# Fitting a minibinder to a DUF3077 domain-containing protein

An aspartate on a helix of the target, a DUF3077 domain-containing protein, sits among arginines and a tyrosine from the starting minibinder. The effects on binding described here are estimated from modeled structures, and none has been tested experimentally.

Target sequence: MTEKDTAAADADNEQQRLADLAEIGDVDLSQYAPGTFGCHEAMHTASIMLDMTDDQLLQHPAILSNPDFYRLAGEVHEALFALYQAIGEKHLVD

Starting binder sequence: GSLGDRSIEELIEYAKEEGRRIVKAGTSPRYTRKETIKRIEYNYLFLIRLLSDNPEIVKLLEKLMEEDIETFLKLKREREEREQ

Modelled complex:
Amino acid sequence: MTEKDTAAADADNEQQRLADLAEIGDVDLSQYAPGTFGCHEAMHTASIMLDMTDDQLLQHPAILSNPDFYRLAGEVHEALFALYQAIGEKHLVD
Amino acid sequence: GSLGDRSIEELIEYAKEEGRRIVKAGTSPRYTRKETIKRIEYNYLFLIRLLSDNPEIVKLLEKLMEEDIETFLKLKREREEREQ
């Protein structure tokens, strides 16, 4: 992707993020900031998701039997692990 | 609020259940030992900070964290020996 395509994708993602934020309504966002239990729940959810990807998707015969599916599932796991680490680092600073 | 819906006992059970899950799932060859130990620590260190005014609860959470790390290392070694 070119830098212009990346910038357009980032703008589209930001628009979707703001729409999703509006959809959740009257939520006290301070209860989900790093260092809160709400943020810990997000970290925990990412932890479950990355393990399910490893334990179920990456071990699934349909995924294992197709190199393209296996590569894509591995990328999903890598992204989930990066998300988990990003949350944990912000949440548990030091 | 952050503790409003959960008792201390519920928080401890939450940590124990997730700890057991991480210990088992973390033996996967996708993770290094350091990565899984960090995940076990992340499970407990937040609660230790949150409940820091309760020194007996802090000691319990620290003990649970150390026990999960020990159990993980035993299970990881056993899995590696089985898969050789």

That aspartate is Asp51. It forms salt bridges with Arg21 on the binder's first helix and Arg39 on its second, and a hydrogen bond with Tyr31 in the loop between them. Elsewhere, the binder's Tyr14 and Phe46 lie against the target's Phe37 and His40.

## 1. Binder positions 18 and 21

Compared with the starting design, tyrosine in place of Glu18 with glutamine in place of Arg21 lowers predicted affinity. Tyr18 still rests on the target's His44 but lacks the glutamate's hydrogen bonds to His44 and Ser47. Gln21 only grazes the target's Ile48, giving up the arginine's bonds to Ser47 and Asp51. Either loss could be responsible.

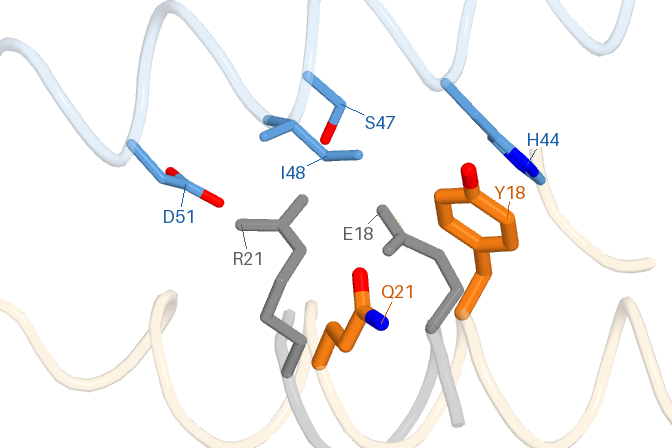
Tyr18 and Gln21 near target His44, Ser47, Ile48 and Asp51, with old side chains gray, new ones orange and target residues blue. Each close-up shows one of several predicted models, with close polar atoms joined by dashes; the text counts only contacts that most of the models share.

## 2. Binder positions 21 and 46

The mutant with valine in place of Arg21 and leucine in place of Phe46 is predicted to be a much weaker binder. It has no reliable modeled placement, so its contacts cannot be read. Valine cannot form a salt bridge, and leucine lacks the ring that lay against the target's Phe37, His40 and His91, but their shares of the damage are unknown.

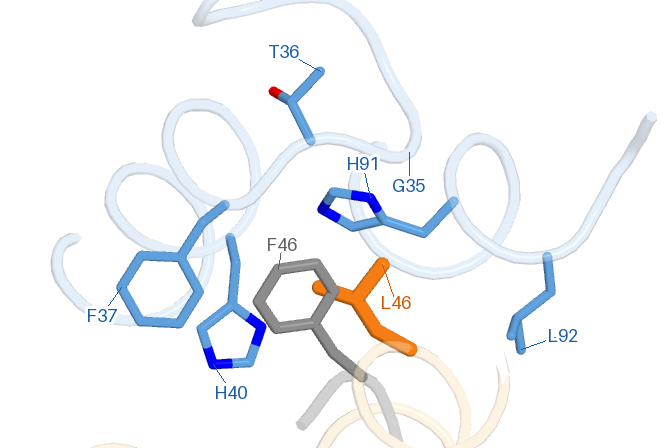
Leucine in place of Phe46, with target Thr36, Phe37, His40 and His91.

## 3. Binder positions 14 and 49

With glycine in place of Tyr14 and lysine in place of Arg49, the modeled complex seems about as tightly bound. Glycine surrenders the tyrosine's packing on the target's Phe37, His40 and His44, while position 49 only skims the target's C-terminal end with either side chain. The contacts do not explain why losing the ring costs so little.

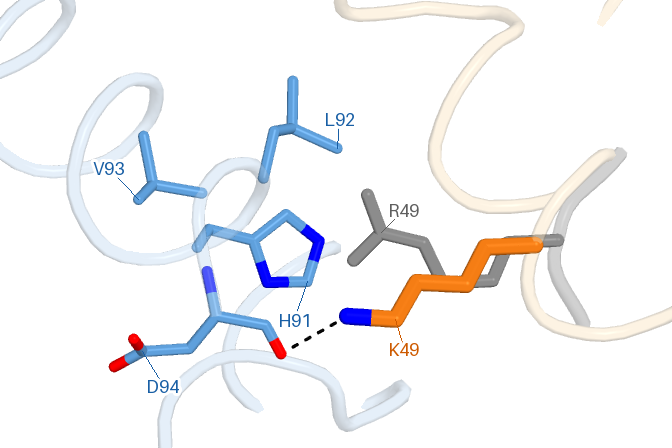
Lysine in place of Arg49, with target His91, Leu92, Val93 and Asp94.

## 4. Binder position 39

For tyrosine in place of Arg39, predicted binding worsens sharply, and the binder's placement becomes uncertain. The arginine pairs with the target's Asp51, hydrogen-bonds to Ser47 and lies against Tyr84. A rigid, neutral ring probably cannot replace that combination of reach and charge.

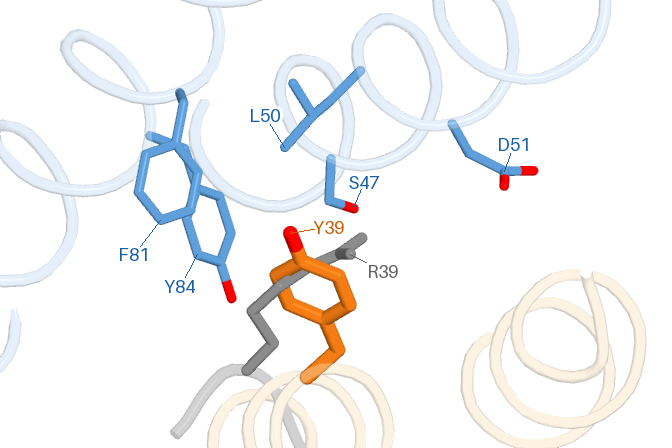
Tyrosine in place of Arg39, with target Ser47, Asp51 and Tyr84.

## 5. Binder position 49

Lysine in place of Arg49, on its own, is computed to be neutral for binding. The arginine brushes the target's His91, Leu92 and Val93, and the lysine brushes Leu92 and Asp94. This suggests that lysine was not masking a large cost of removing Tyr14 in mutant 3.

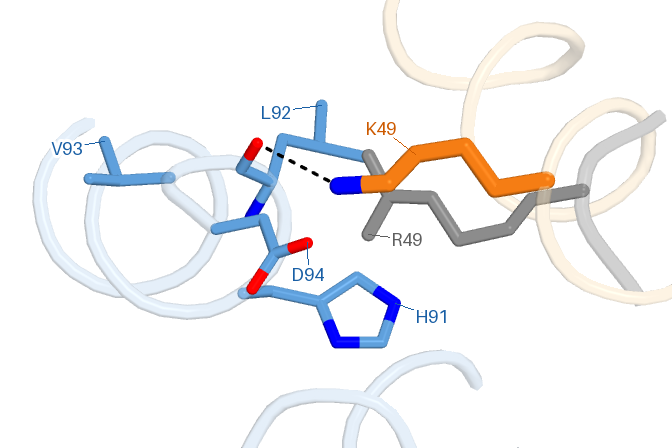
Lysine in place of Arg49, beside target residues His91 to Asp94.

## 6. Binder positions 23 and 38

Alanine in place of Val23 with glutamine in place of Lys38 raises predicted affinity over the starting design. Neither residue at position 23 makes lasting contact with the target. Lys38 only grazed the target's Glu89, whereas Gln38 hydrogen-bonds to Gln85. That bond is a plausible source of the gain, though the changes are not separated. Both carry forward in the best design so far.

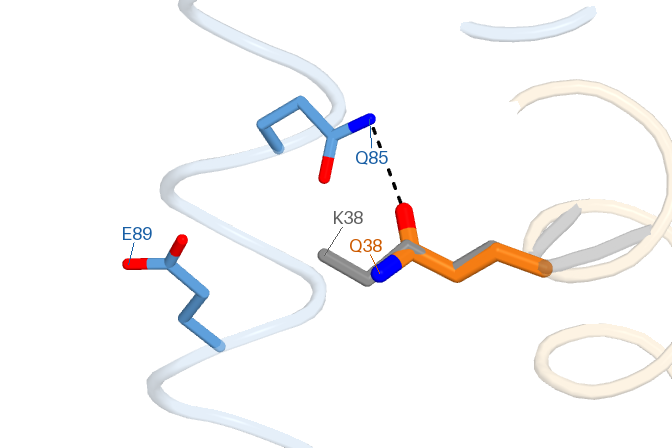
Glutamine in place of Lys38, with target Gln85 and Glu89.

## 7. Binder position 21

As a variant of the best design so far, the mutant with leucine in place of Arg21 is a weaker predicted binder. Leucine cannot make the arginine's polar bonds to the target's Ser47 and Asp51, and it does not even keep the packing on Ile48. The binder's Tyr14 also loses a hydrogen bond to the target's His44.

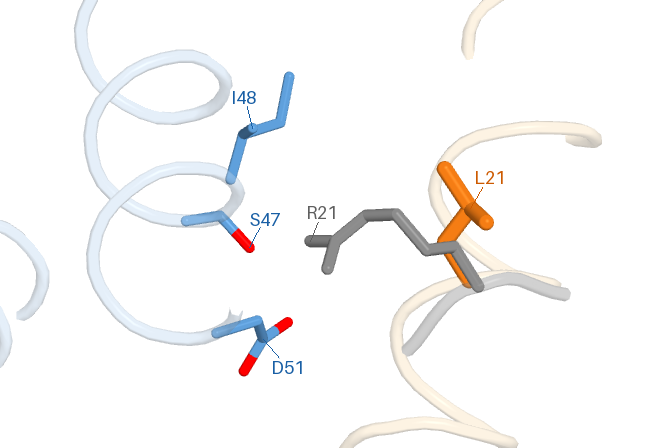
Leucine in place of Arg21, with target Ser47, Ile48 and Asp51.

## 8. Binder position 21

With lysine in place of Arg21, the modeled complex seems more loosely bound. Lysine keeps the charge but finds no lasting contact. Arginine's longer reach and broad guanidinium group are probably what let it engage the target's Asp51 along with both the side chain and backbone of Ser47.

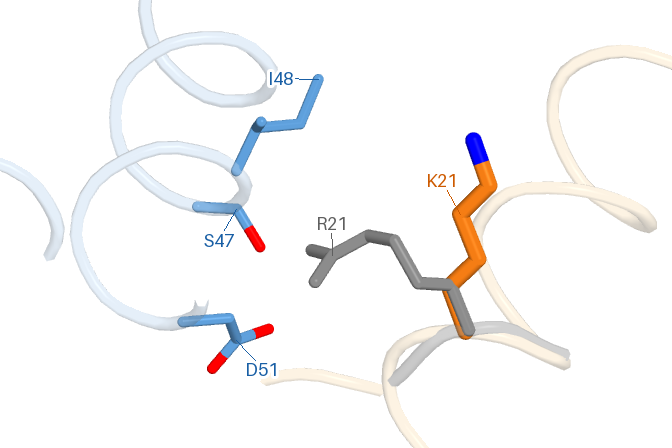
Lysine in place of Arg21, with target Ser47, Ile48 and Asp51.

## 9. Binder position 28

When asparagine stands in place of Ser28, predicted binding worsens. Both loop residues hydrogen-bond to the target's Asp54, so the visible losses lie elsewhere: the binder's Arg30 stops packing on Asp54, and its Arg6 and Tyr14 come off the target's Phe37. The larger side chain may shift how the whole binder sits.

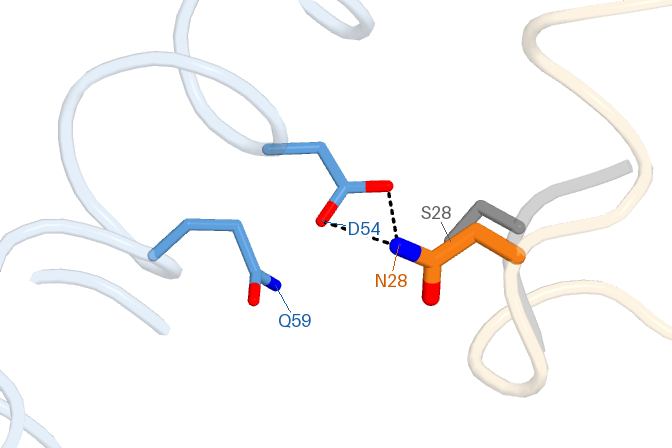
Asparagine in place of Ser28, with target Asp54 and Gln59.

## 10. Binder position 3

Isoleucine in place of Leu3 is neutral for predicted binding. In the binder's N-terminal loop, isoleucine settles against the target's Phe37, which leucine barely reached. The closer contact brings no clear gain, and Leu3 stays.

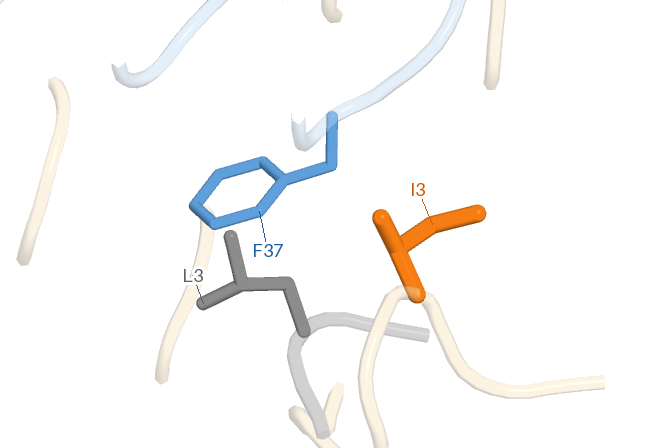
Isoleucine in place of Leu3 beside target Phe37, with the old binder laid onto the new pose.

## 11. Binder position 42

Relative to the best design so far, tryptophan in place of Tyr42 raises predicted affinity. On the binder's second helix, it keeps the tyrosine's packing on the target's Met43, Tyr84, Gly88 and Leu92 and extends to Gln85 and Glu89. Having no side chain, Gly88 likely leaves room for the broader ring to lie close. Trp42 carries forward.

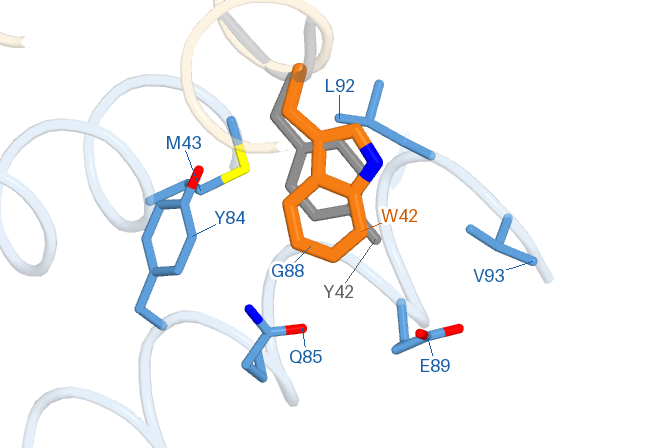
Tryptophan in place of Tyr42, with target Met43, Tyr84, Gln85, Gly88, Glu89 and Leu92.

## 12. Binder positions 18 and 38

The mutant with aspartate in place of Glu18 and serine in place of Gln38 is expected to bind more weakly than the best design so far. Asp18 holds the target's His44 but misses Ser47, and Ser38 loses the bond to Gln85. The binder's Arg21 also stops packing on Asp51. Both new side chains may simply be too short, though neither is tried alone.

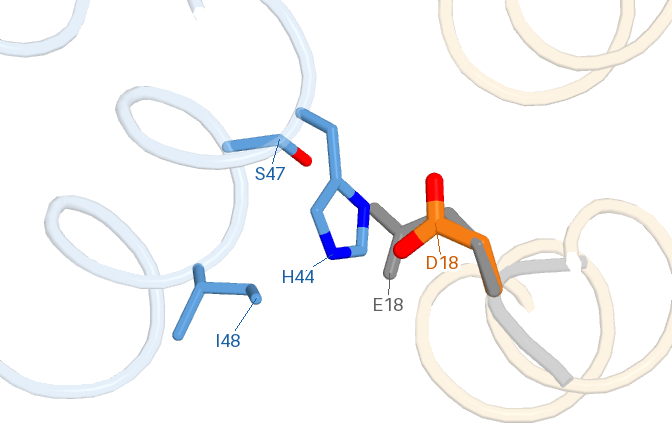
Aspartate in place of Glu18, with target His44, Ser47 and Ile48.

## 13. Binder positions 14 and 18

With valine in place of Tyr14 and asparagine in place of Glu18, the modeled complex seems less tightly bound. Val14 leaves the target's Phe37 and only grazes His44, while Asn18 keeps His44 but loses Ser47. The binder's Arg6 releases the target's Phe37 and Glu41, and Arg21 no longer packs on Asp51. Since glycine was tolerated at position 14, position 18 is the likelier cause, although that comparison involves an earlier design.

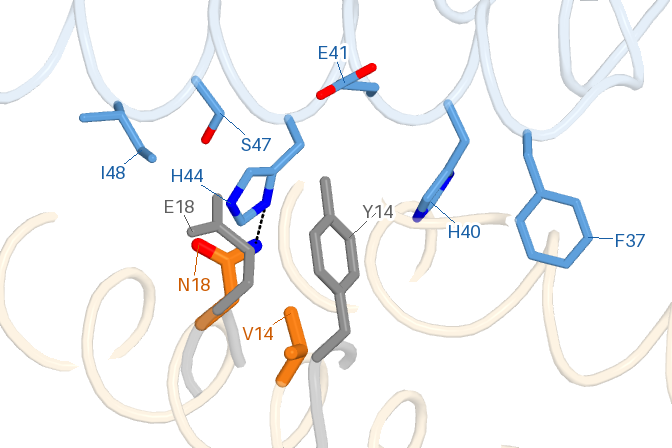
Valine in place of Tyr14 and asparagine in place of Glu18, with target Phe37, His40, His44 and Ser47.

## 14. Binder position 42

For arginine in place of Trp42, computed binding worsens. Arginine covers much of the same target patch and hydrogen-bonds to Gln85, but no longer packs on Gln85 or Glu89. The binder's Leu45 and Arg49 also lose hold of the target's Leu92. This patch apparently prefers a broad ring to a flexible, charged chain.

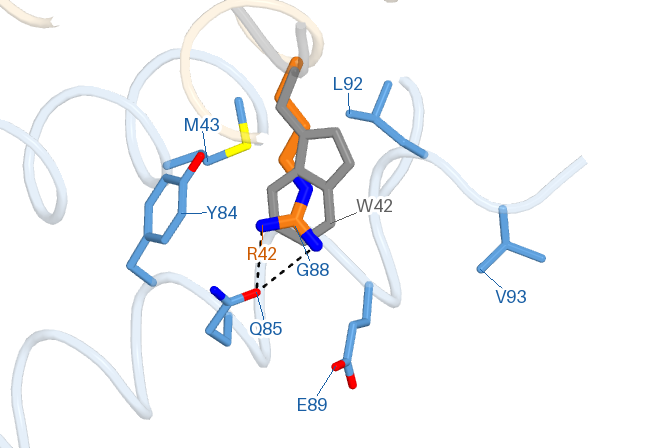
Arginine in place of Trp42, with target Met43, Tyr84, Gln85, Gly88, Glu89 and Leu92.

## 15. Binder position 49

Lysine in place of Arg49, now in the design carrying Trp42, is predicted to be neutral for binding. Here the arginine hydrogen-bonds to the backbone of the target's Leu92, and lysine does the same. Either donor seems to serve, and Arg49 stays.

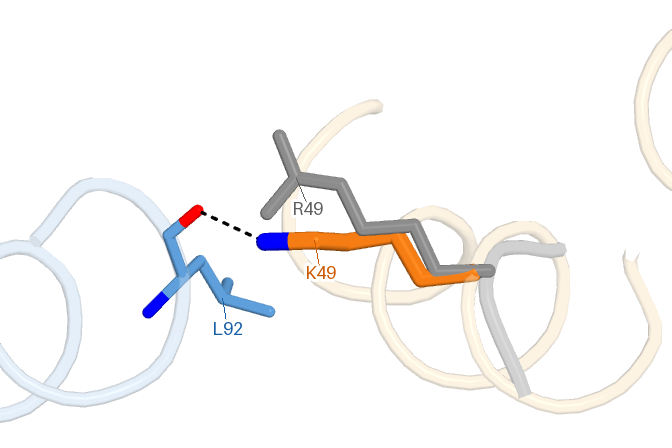
Lysine in place of Arg49, with target Leu92.

## 16. Binder position 47

Against the best design so far, phenylalanine in place of Leu47 raises predicted affinity. The leucine, on the second helix, made no lasting target contact, whereas the ring reaches the target's Phe37 and His40. The binder's Leu3 now packs on Phe37 as Leu11 leaves it, and Arg21 loses its packing on Asp51 while keeping the salt bridge. The added aromatic contact probably outweighs those losses, and Phe47 carries forward.

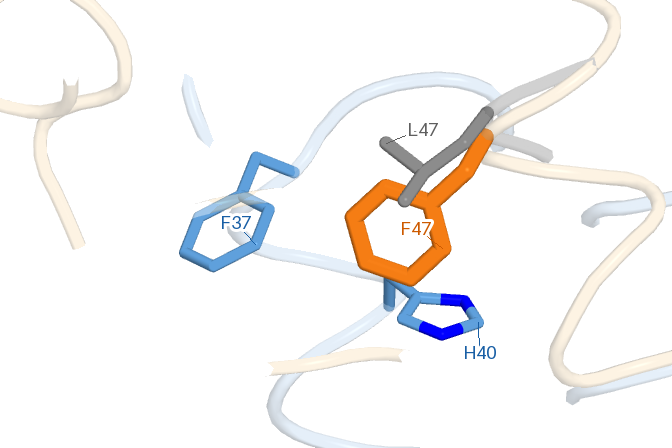
Phenylalanine in place of Leu47, with target Phe37 and His40.

## 17. Binder positions 31 and 49

The mutant with glycine in place of Tyr31 and glutamate in place of Arg49 is a far weaker predicted binder. Glycine gives up packing on the target's Leu50, His77 and Phe81 and hydrogen bonds to Asp51 and His77, and may loosen the loop. Glu49 cannot donate a bond to the backbone of the target's Leu92, and the binder's Leu45 leaves that residue too. The tyrosine looks like the greater loss, but the charge reversal may contribute.

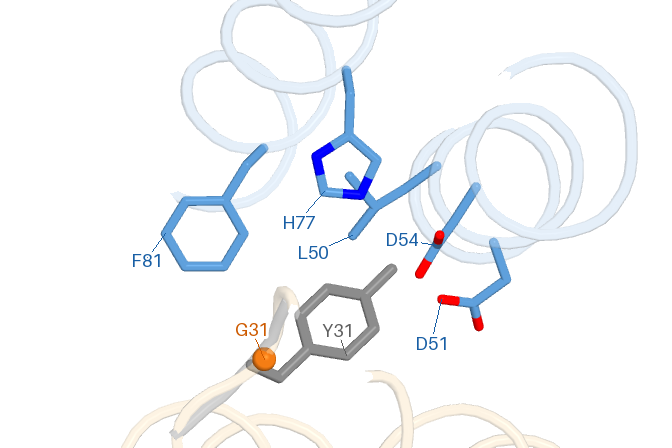
Glycine in place of Tyr31, with target Leu50, Asp51, His77 and Phe81.

## What this target wants from a binder

The best design overall is mutant 16, which carries Ala23, Gln38, Trp42 and Phe47. It has a confidently modeled interface and is predicted to bind far better than the starting design.

Final binder sequence: GSLGDRSIEELIEYAKEEGRRIAKAGTSPRYTRKETIQRIEWNYLFFIRLLSDNPEIVKLLEKLMEEDIETFLKLKREREEREQ

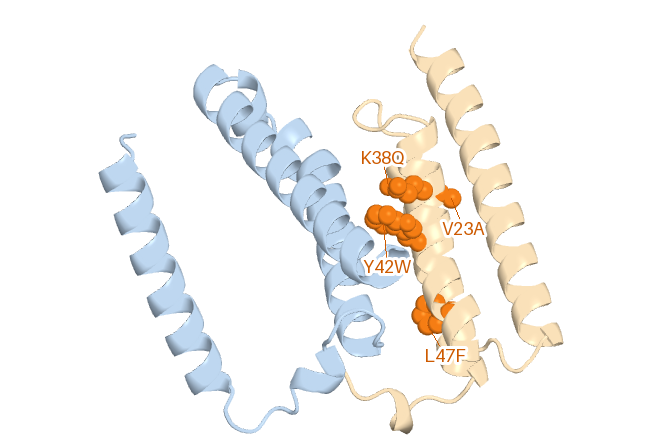
The final complex, with the target pale blue, the binder pale orange and side chains that differ from the start as orange spheres.

Around the target's Ser47 and Asp51, the predictions favor arginine at binder positions 21 and 39. They also favor a broad aromatic at 42, over the target's Gly88, and phenylalanine at 47, against Phe37 and His40. In the loop, serine suits position 28 better than asparagine.

Support for the binder's Glu18, Tyr31, Gln38 and Phe46 comes only from paired changes, but it points toward keeping long polar side chains at 18 and 38 and rings at 31 and 46. Position 3 accepts leucine or isoleucine, position 49 accepts arginine or lysine, and Tyr14 seems dispensable, at least in the starting design.

The predictions argue against replacing the arginines at Asp51, even with lysine at position 21, against shortening side chains that reach the target's Ser47 or Gln85, and against trading the ring at position 42 for a flexible, charged side chain.